# Designing a minibinder against a Lutimaribacter MarR regulator

The target was a MarR-family DNA-binding transcriptional regulator from Lutimaribacter.

Target sequence: MPGMRDKDTGISDGVHPPIRSIRDALSFRIARMAAINERAGGIYFQTELGLRLNEWRVLGLVAASGTAAFSDIRDQLLIDKGQLSRVVRTLVDRGLLESRPSETDARQITLALTADGRALHDRAIGFTAERNDSMVSVLSAAECRQLHDMLDRLIRHNEQLLAQKEGK

Starting minibinder: RRLTDREERKRALAFILGANADDDDEELRERARAIFDDTEGGGPDALYDALERELQRDDSDDEDLRAWRRLLLITLRQQRRRYRAR

This is the structural model for those sequences.
């Protein structure tokens, strides 16, 4: 009775593998992939560009927006204010970022790339593209597109769940 | 449009209060308000001098708080430079 319903639910419910240990959980697999990427990416950006991984991430997010609020970057990276403050200070001290109060919201610190920061970003994005191609080379183009869509849907859904739990 | 001295002083205070609005510890906000009042007669430069001195004080064991105050200081100095350049 329940078994037939499980087979017939189609894509709406999904059929999940049974969870008998932590290794069966999707969340554990995602965490392991992220940890591998963090380690490999950190080595790569440090040796090739002299950037720590979060320094690259901040440069990249500011570049994508033209200017970016400190709080938006903190929320996108899900790191605490102290950690982001240290990264941003390092980038400002290296002449790669500027920080200013927002002209439209005094509560916000606004970040923008300097000319040197833009130049470093433009080199770094090429390395990011090469690394991304290597990382997914075991997948077809169709599989990559499907994976991006599935990850985007999971991220959106779980951001909403997180906001509910935090009262946001 | 160039801000008046009164408007510039308010802009500097609003930055410190706003950037720290969500912090549980109200100490910096209270200090900033006191500094704003204490520097009333000295124009924006007196306020900026006093705010920068407060942000440079390193009397916390909390490394994250020190990093945050350093970022506030860097940012406030950029705002001050833009004011002076006008």
């Amino acid at each position: 009775m329940p078994g037939m319903r499980d087979k017939d639910t189609g894509i709406s419910d999904g059929v999940h593998p049974p969870i008998r240990s932590i290794r069966d959980a999707l969340s554990f697999r995602i965490a392991r992939m992220a940890a591998i990427n963090e380690r490999a990416g950190g080595i790569y950006f440090q040796t090739e560009l002299g950037l720590r991984l979060n320094e690259w991430r901040v440069l990249g997010l500011v570049a994508a927006s033209g200017t970016a609020a400190f709080s938006d970057i903190r929320d996108q990276l899900l790191i605490d204010k102290g950690q982001l403050s240290r990264v941003v200070r390092t980038l400002v001290d290296r002449g790669l970022l500027e920080s200013r109060p927002s002209e439209t919201d005094a509560r916000q610190i606004t970040l923008a790339l300097t000319a040197d920061g833009r130049a470093l970003h433009d080199r770094a994005i090429g390395f990011t593209a090469e690394r991304n191609d290597s990382m997914v080379s075991v997948l077809s183009a169709a599989e990559c597109r499907q994976l991006h869509d599935m990850l985007d849907r999971l991220i959106r859904h779980n951001e909403q769940l997180l906001a509910q739990k935090e009262g946001k | 449009r160039r801000l008046t001295d009164r408007e510039e002083r308010k802009r500097a205070l609003a930055f410190i209060l706003g950037a720290n609005a969500d912090d549980d510890d109200e100490e910096l906000r209270e200090r900033a308000r006191a500094i704003f009042d204490d520097t009333e007669g000295g124009g924006p430069d007196a306020l900026y001098d006093a705010l920068e001195r407060e942000l440079q004080r390193d009397d916390s064991d909390d490394e994250d708080l020190r990093a945050w105050r350093r970022l506030l200081l860097i940012t406030l100095r950029q705002q001050r430079r833009r004011y002076r350049a006008r």

Every structure and outcome here was predicted computationally, and none was checked by experiment.

## Helix 4 and its neighbours

With E63L and D64S in place, the first candidate matched the starting design in predicted binding. Binder position 63 only grazed target Arg86 either way. Ser64 gave up a salt bridge to Arg86 but also removed a like charge near target Asp80, and the two effects may have cancelled. The starting design remained the parent sequence.

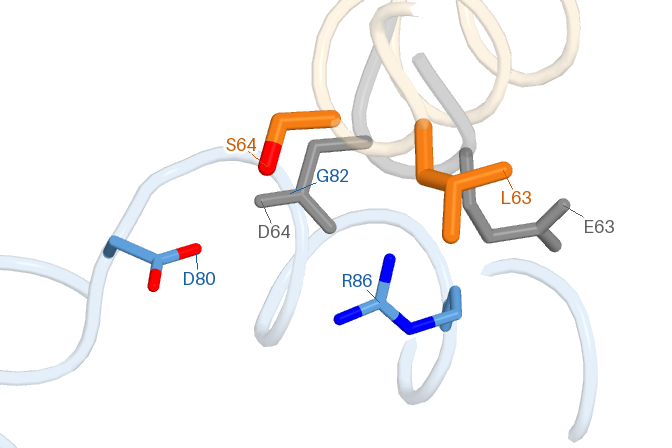
D64S and E63L near target Asp80, Gly82 and Arg86, with old side chains gray, new ones orange and target residues blue. These views use one predicted model apiece and draw its polar contacts as dashes; a bond that most other predictions lack is treated as absent in the text.

When A14S, F15V and R82K were made, predicted binding was poorer. The binder's Phe15, on helix 1, had rested on target Pro101 and Ile109, and its Arg82 had paired with Glu103. The candidate had no reliable pose, so the cause could not be traced.

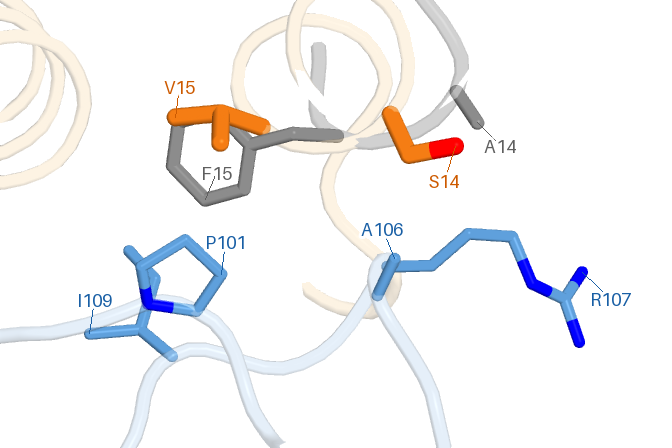
F15V and A14S beside target Pro101, Ala106, Arg107 and Ile109.

In the prediction, A67S with T75I probably lowered affinity. On the binder's helix 4, Ala67 had lain against target Ser85 and Arg86, while Thr75 hydrogen-bonded to Ser99. Isoleucine lacks the hydroxyl for that bond, a plausible cost, though the placement was uncertain.

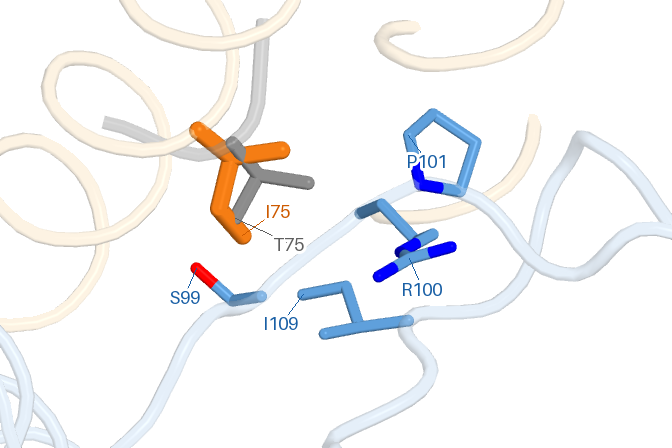
T75I beside target Ser99, Arg100, Pro101 and Ile109.

Judged against the parent sequence, R11N conferred no appreciable change in computed binding and was not kept. Neither side chain at this helix 1 position held a lasting contact with the target.

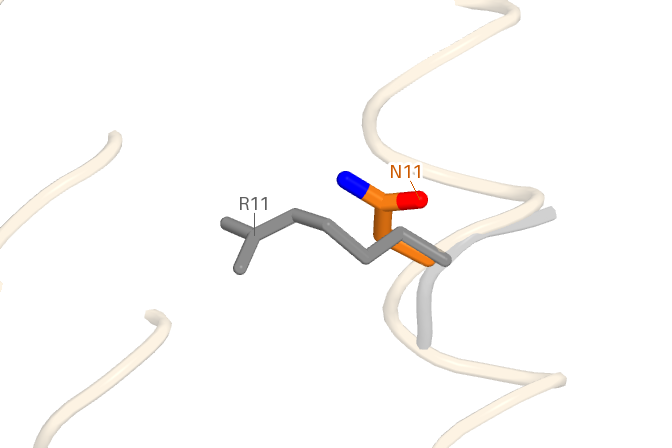
R11N, with no target residue close enough to draw.

## Helix 1 and the aromatic contacts

With F15I, A19S and T75I introduced, predicted affinity fell. This candidate again removed the binder's Phe15 ring and Thr75 hydroxyl, and it altered Ala19, which had brushed target Arg107. No dependable complex emerged to separate the effects.

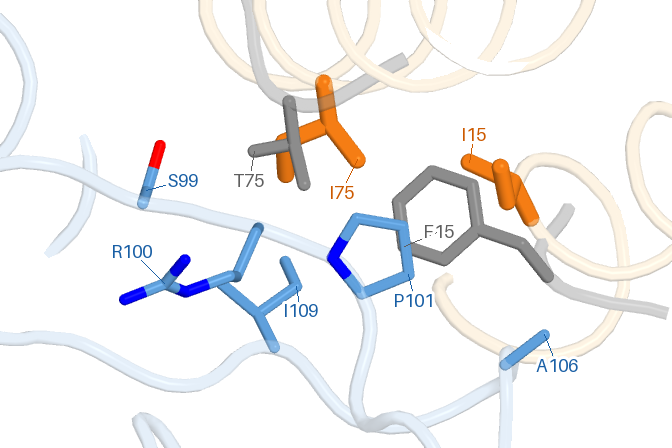
T75I and F15I near target Ser99, Arg100, Pro101, Ala106 and Ile109.

Carrying F15Y and D23N, the binder underperformed the parent sequence in the prediction and found no clear pose. Tyrosine added a hydroxyl to a ring that had nonpolar neighbours, and asparagine removed the loop charge that had paired with target Lys81. Either could have mattered.

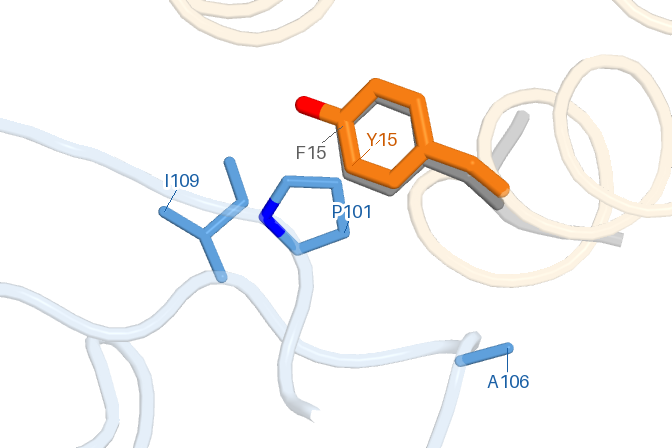
F15Y beside target Pro101, Ala106 and Ile109.

When F15L was made alone, binding was predicted to be better, and this candidate became the parent sequence. The binder's Leu15 traded the ring's packing on Pro101 and Ile109 for light contact along target residues Ala106 to Ile109. Binder Ala14 now packed on Ala106, and Arg82 no longer sat close to target Arg100, although Asp23 lost its salt bridge. The smaller side chain may have let helix 1 settle against the target's loop.

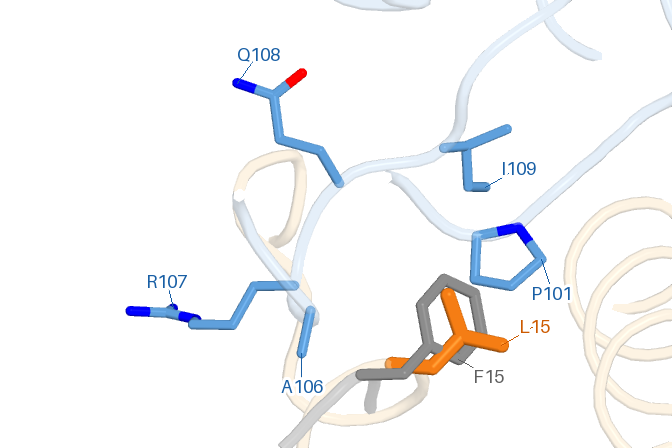
F15L among target Pro101, Ala106, Arg107, Gln108 and Ile109.

By the calculation, W68S probably weakened binding. The binder's Trp68, on helix 4, had packed against target Phe70, Lys81 and Ile109. Serine offered only a hydrogen bond to Ser85, apparently poor compensation for leaving that largely hydrophobic patch uncovered.

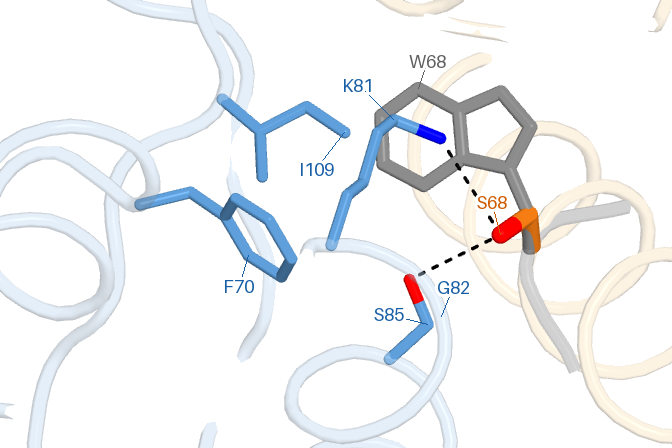
W68S among target Phe70, Lys81, Gly82, Ser85 and Ile109.

Relative to the parent sequence, L15F, N20A and R81A conferred diminished predicted binding. Phe15 regained its old contacts, while binder Ala14 and Ala67 lost their packing. Ala20 also gave up the asparagine's contact with target Phe70 and its hydrogen bond to target Arg74; binder position 81 had no stable contact either way. The result fitted a preference for Leu15, though N20A may have contributed.

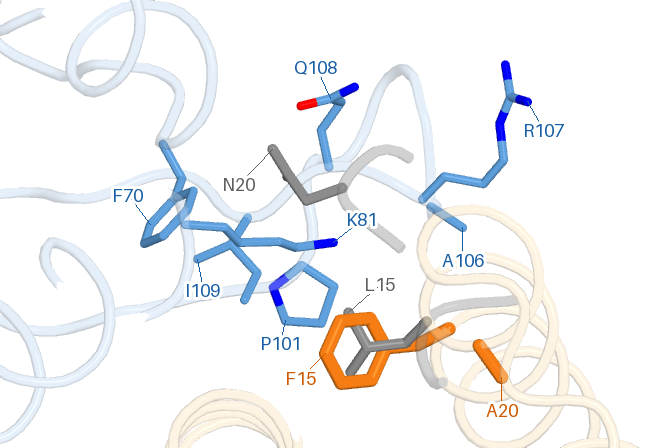
L15F and N20A near target Phe70, Lys81, Pro101 and Ala106 through Ile109.

## The face against the target's helices

With R11A, A19S and D64E introduced, computed affinity dropped. The binder's longer Glu64 lost the salt bridge to target Arg86 yet stayed near Asp80, keeping the repulsion without the reward. Ser19 packed on target Arg107 but lacked the backbone hydrogen bond that Ala19 had made there. Both losses were plausible causes, whereas position 11 still just skimmed Ala106.

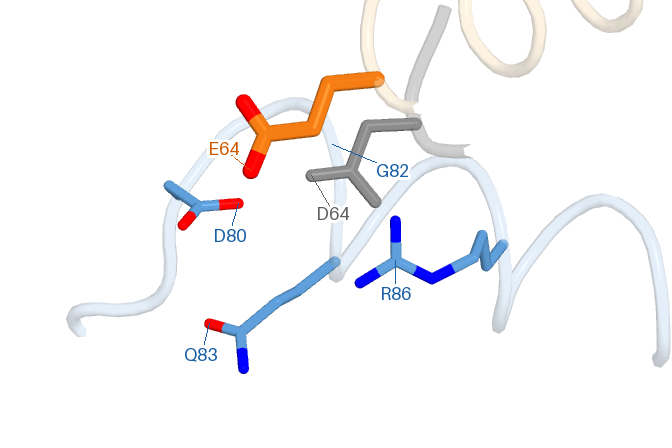
D64E near target Asp80, Gly82, Gln83 and Arg86.

With A67V and L71F in place, the modelled binder fell far short of the parent sequence and had no credible pose. Its Leu71 had nestled among target Phe70, Ser85, Val88 and Ile109, with Ala67 one turn away against the target's helix. Enlarging both probably crowded the interface.

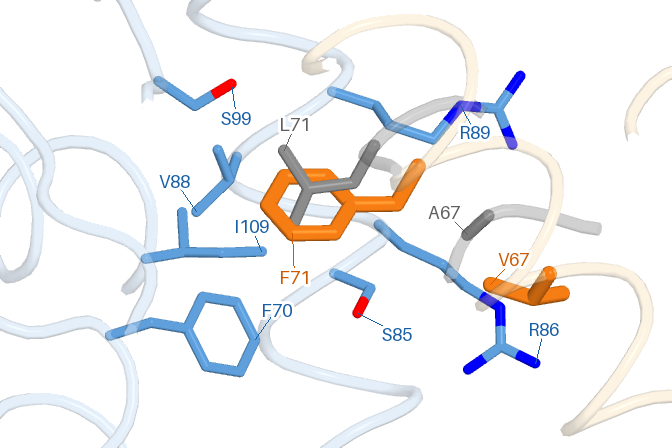
L71F and A67V against target Phe70, Ser85, Arg86, Val88, Arg89, Ser99 and Ile109.

When E63Y and L72E were made, expected binding was far poorer, with no settled pose. Binder Glu63 and Leu72 had only brushed target Arg86 and Ile109, respectively, so the contacts did not explain the loss. A charge at position 72 might have disturbed the binder's own packing.

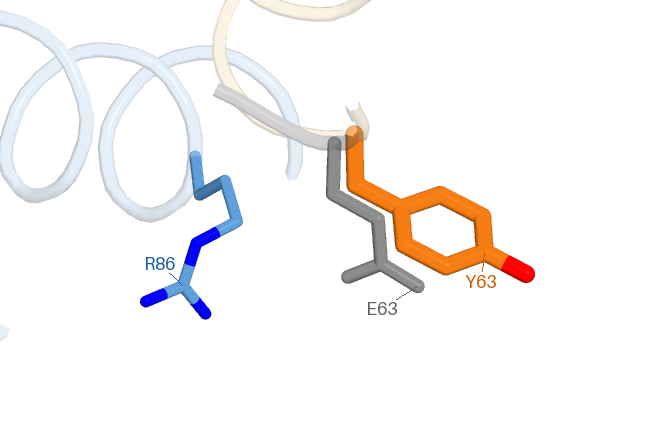
E63Y beside target Arg86.

According to the prediction, R1E, D64I and A67L probably lowered affinity a great deal. Binder Arg1 had no regular contact with the target. The other mutations removed the charge that paired with target Arg86 and added bulk where alanine had fitted closely, a likely source of trouble, though the pose was too uncertain to tell.

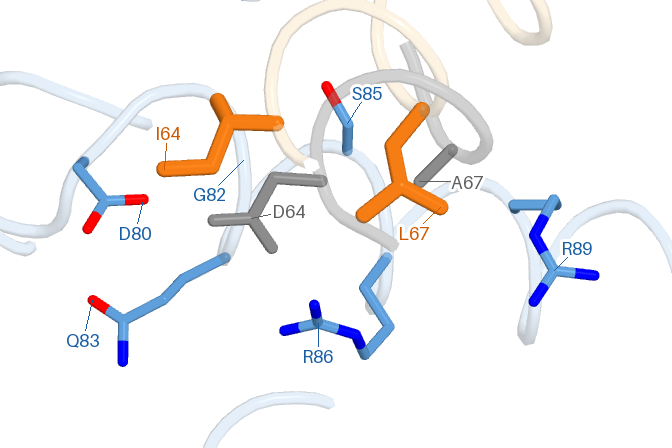
A67L and D64I facing target Asp80, Gly82, Gln83, Ser85, Arg86 and Arg89.

Judged against the parent sequence, A19L, L71F and I74V greatly diminished predicted binding and left no trustworthy pose. The candidate enlarged binder Ala19 beside the target's loop, put a ring into the Leu71 pocket again, and shortened Ile74, which had rested on target Val92. Crowding was a reasonable guess, but no mutation was isolated.

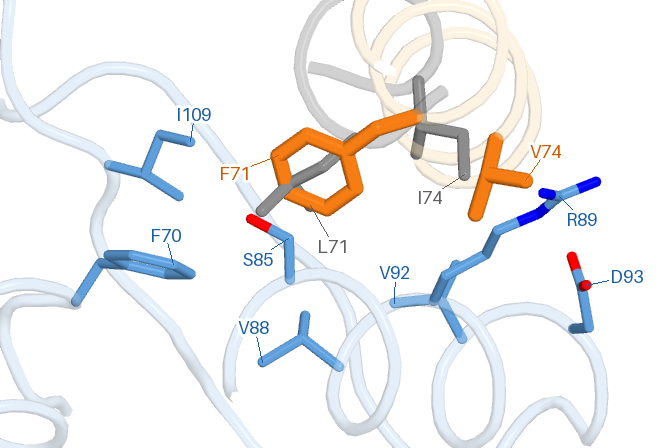
L71F and I74V near target Phe70, Ser85, Val88, Arg89, Val92, Asp93 and Ile109.

With L15M, D22N and R70Q introduced, modelled affinity declined. Binder Met15 made a backbone hydrogen bond to target Ala106, but Ala14 lost its packing there. The other mutations removed two salt bridges, from binder Asp22 to target Lys81 and from binder Arg70 to target Asp93, which may have outweighed the new bond.

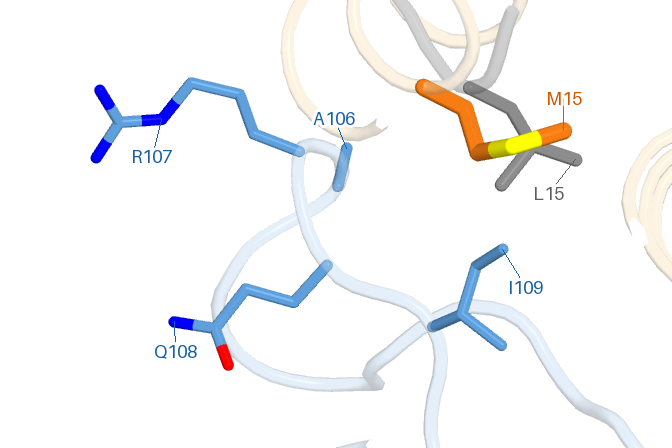
L15M beside target Ala106, Arg107, Gln108 and Ile109.

Bearing D22Y and L71N, the binder badly underperformed the parent sequence in the prediction and could not be placed reliably. Tyr22 could not form the salt bridge to target Lys81, and Asn71 brought a polar amide to a mostly nonpolar pocket, where burial would probably be costly.

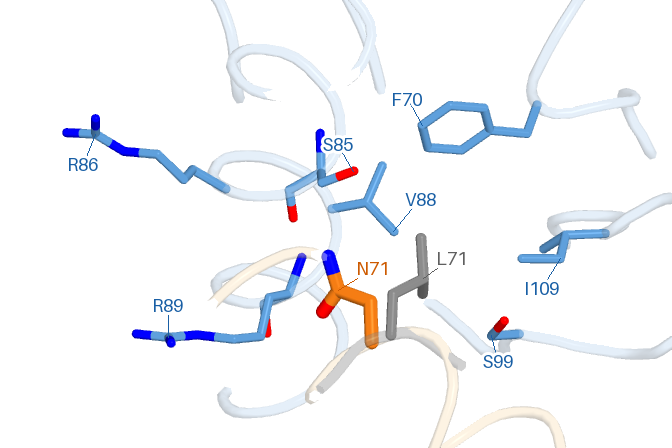
L71N, laid onto the parent sequence's pose, among target Phe70, Ser85, Arg86, Val88, Arg89, Ser99 and Ile109.

## Along helix 4, from strand to helix

When I74V, Q78W and Q79E were made, predicted binding was far better, and all three entered the parent sequence. Binder Gln78 had hardly reached target Ser99, whereas Trp78 spread over Glu98, Arg100 and Pro101 and hydrogen-bonded to Glu98. Val74 touched Val92 more lightly, and Glu79 kept the contact with Pro101. Binder Arg11 also engaged target Ala106 and the Ser102 backbone, and Thr75 packed on Ser99. The broad indole on the target's strand was the likeliest contributor, but it was never tested alone.

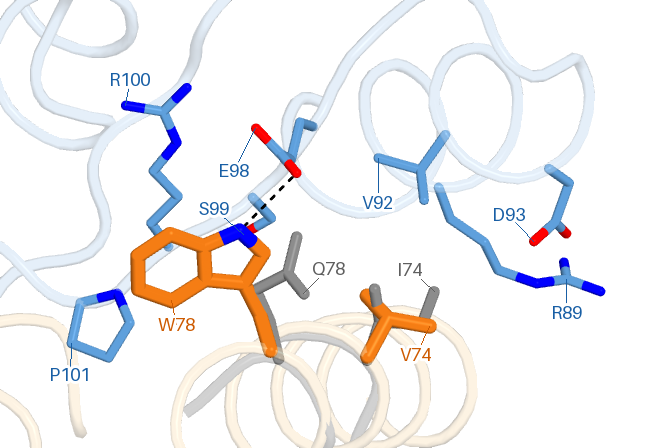
Q78W and I74V near target Arg89, Val92, Asp93 and Glu98 through Pro101.

In the prediction, W68F with R70E probably boosted affinity, and both were kept. Binder Phe68 retained the packing on target Phe70, Lys81 and Ile109, while contact with Ser85 passed from positions 67 and 68 to Leu71. Binder Arg70 had lain against target Arg89, like charge against like, and Glu70 turned that into a salt bridge. The charge reversal offered a natural explanation, though the smaller ring may also have helped.

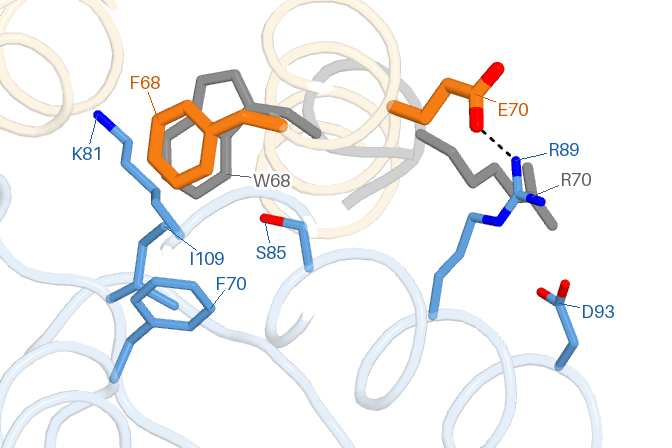
W68F and R70E near target Phe70, Lys81, Ser85, Arg89, Asp93 and Ile109.

## What this target wants from a binder

The best design carried F15L, W68F, R70E, I74V, Q78W and Q79E. It was predicted to bind far better than the start, with a confidently modelled interface.

Final sequence: RRLTDREERKRALALILGANADDDDEELRERARAIFDDTEGGGPDALYDALERELQRDDSDDEDLRAFRELLLVTLRWERRRYRAR

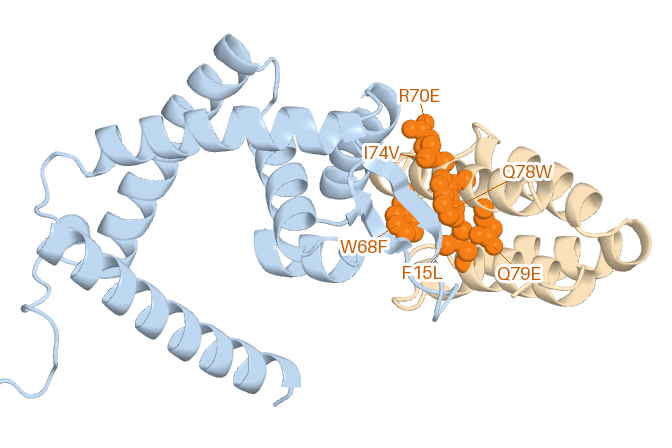
The final complex, with the target pale blue, the binder pale orange and side chains that differ from the start as orange spheres.

The predictions favored a hydrophobic core on the binder's helix 4, with an aromatic residue at 68 and leucine at 71 covering target Phe70 and Ile109. Further along, the best design placed Thr75 to hydrogen-bond with target Ser99 and Trp78 to cover Arg100 and Pro101. On helix 1, leucine was preferred at 15, with alanines at 14 and 19 close against the target.

Around that core, the predictions favored complementary charges: binder Asp22 with target Lys81, Glu70 with Arg89, and Arg82 with Glu103. Asp64 paired with Arg86 but appeared dispensable. Serine at 68 was disfavored on its own. Larger residues at 19 or 67, a ring or an amide at 71, and isoleucine at 75 also looked best avoided, although each was tested only alongside other mutations.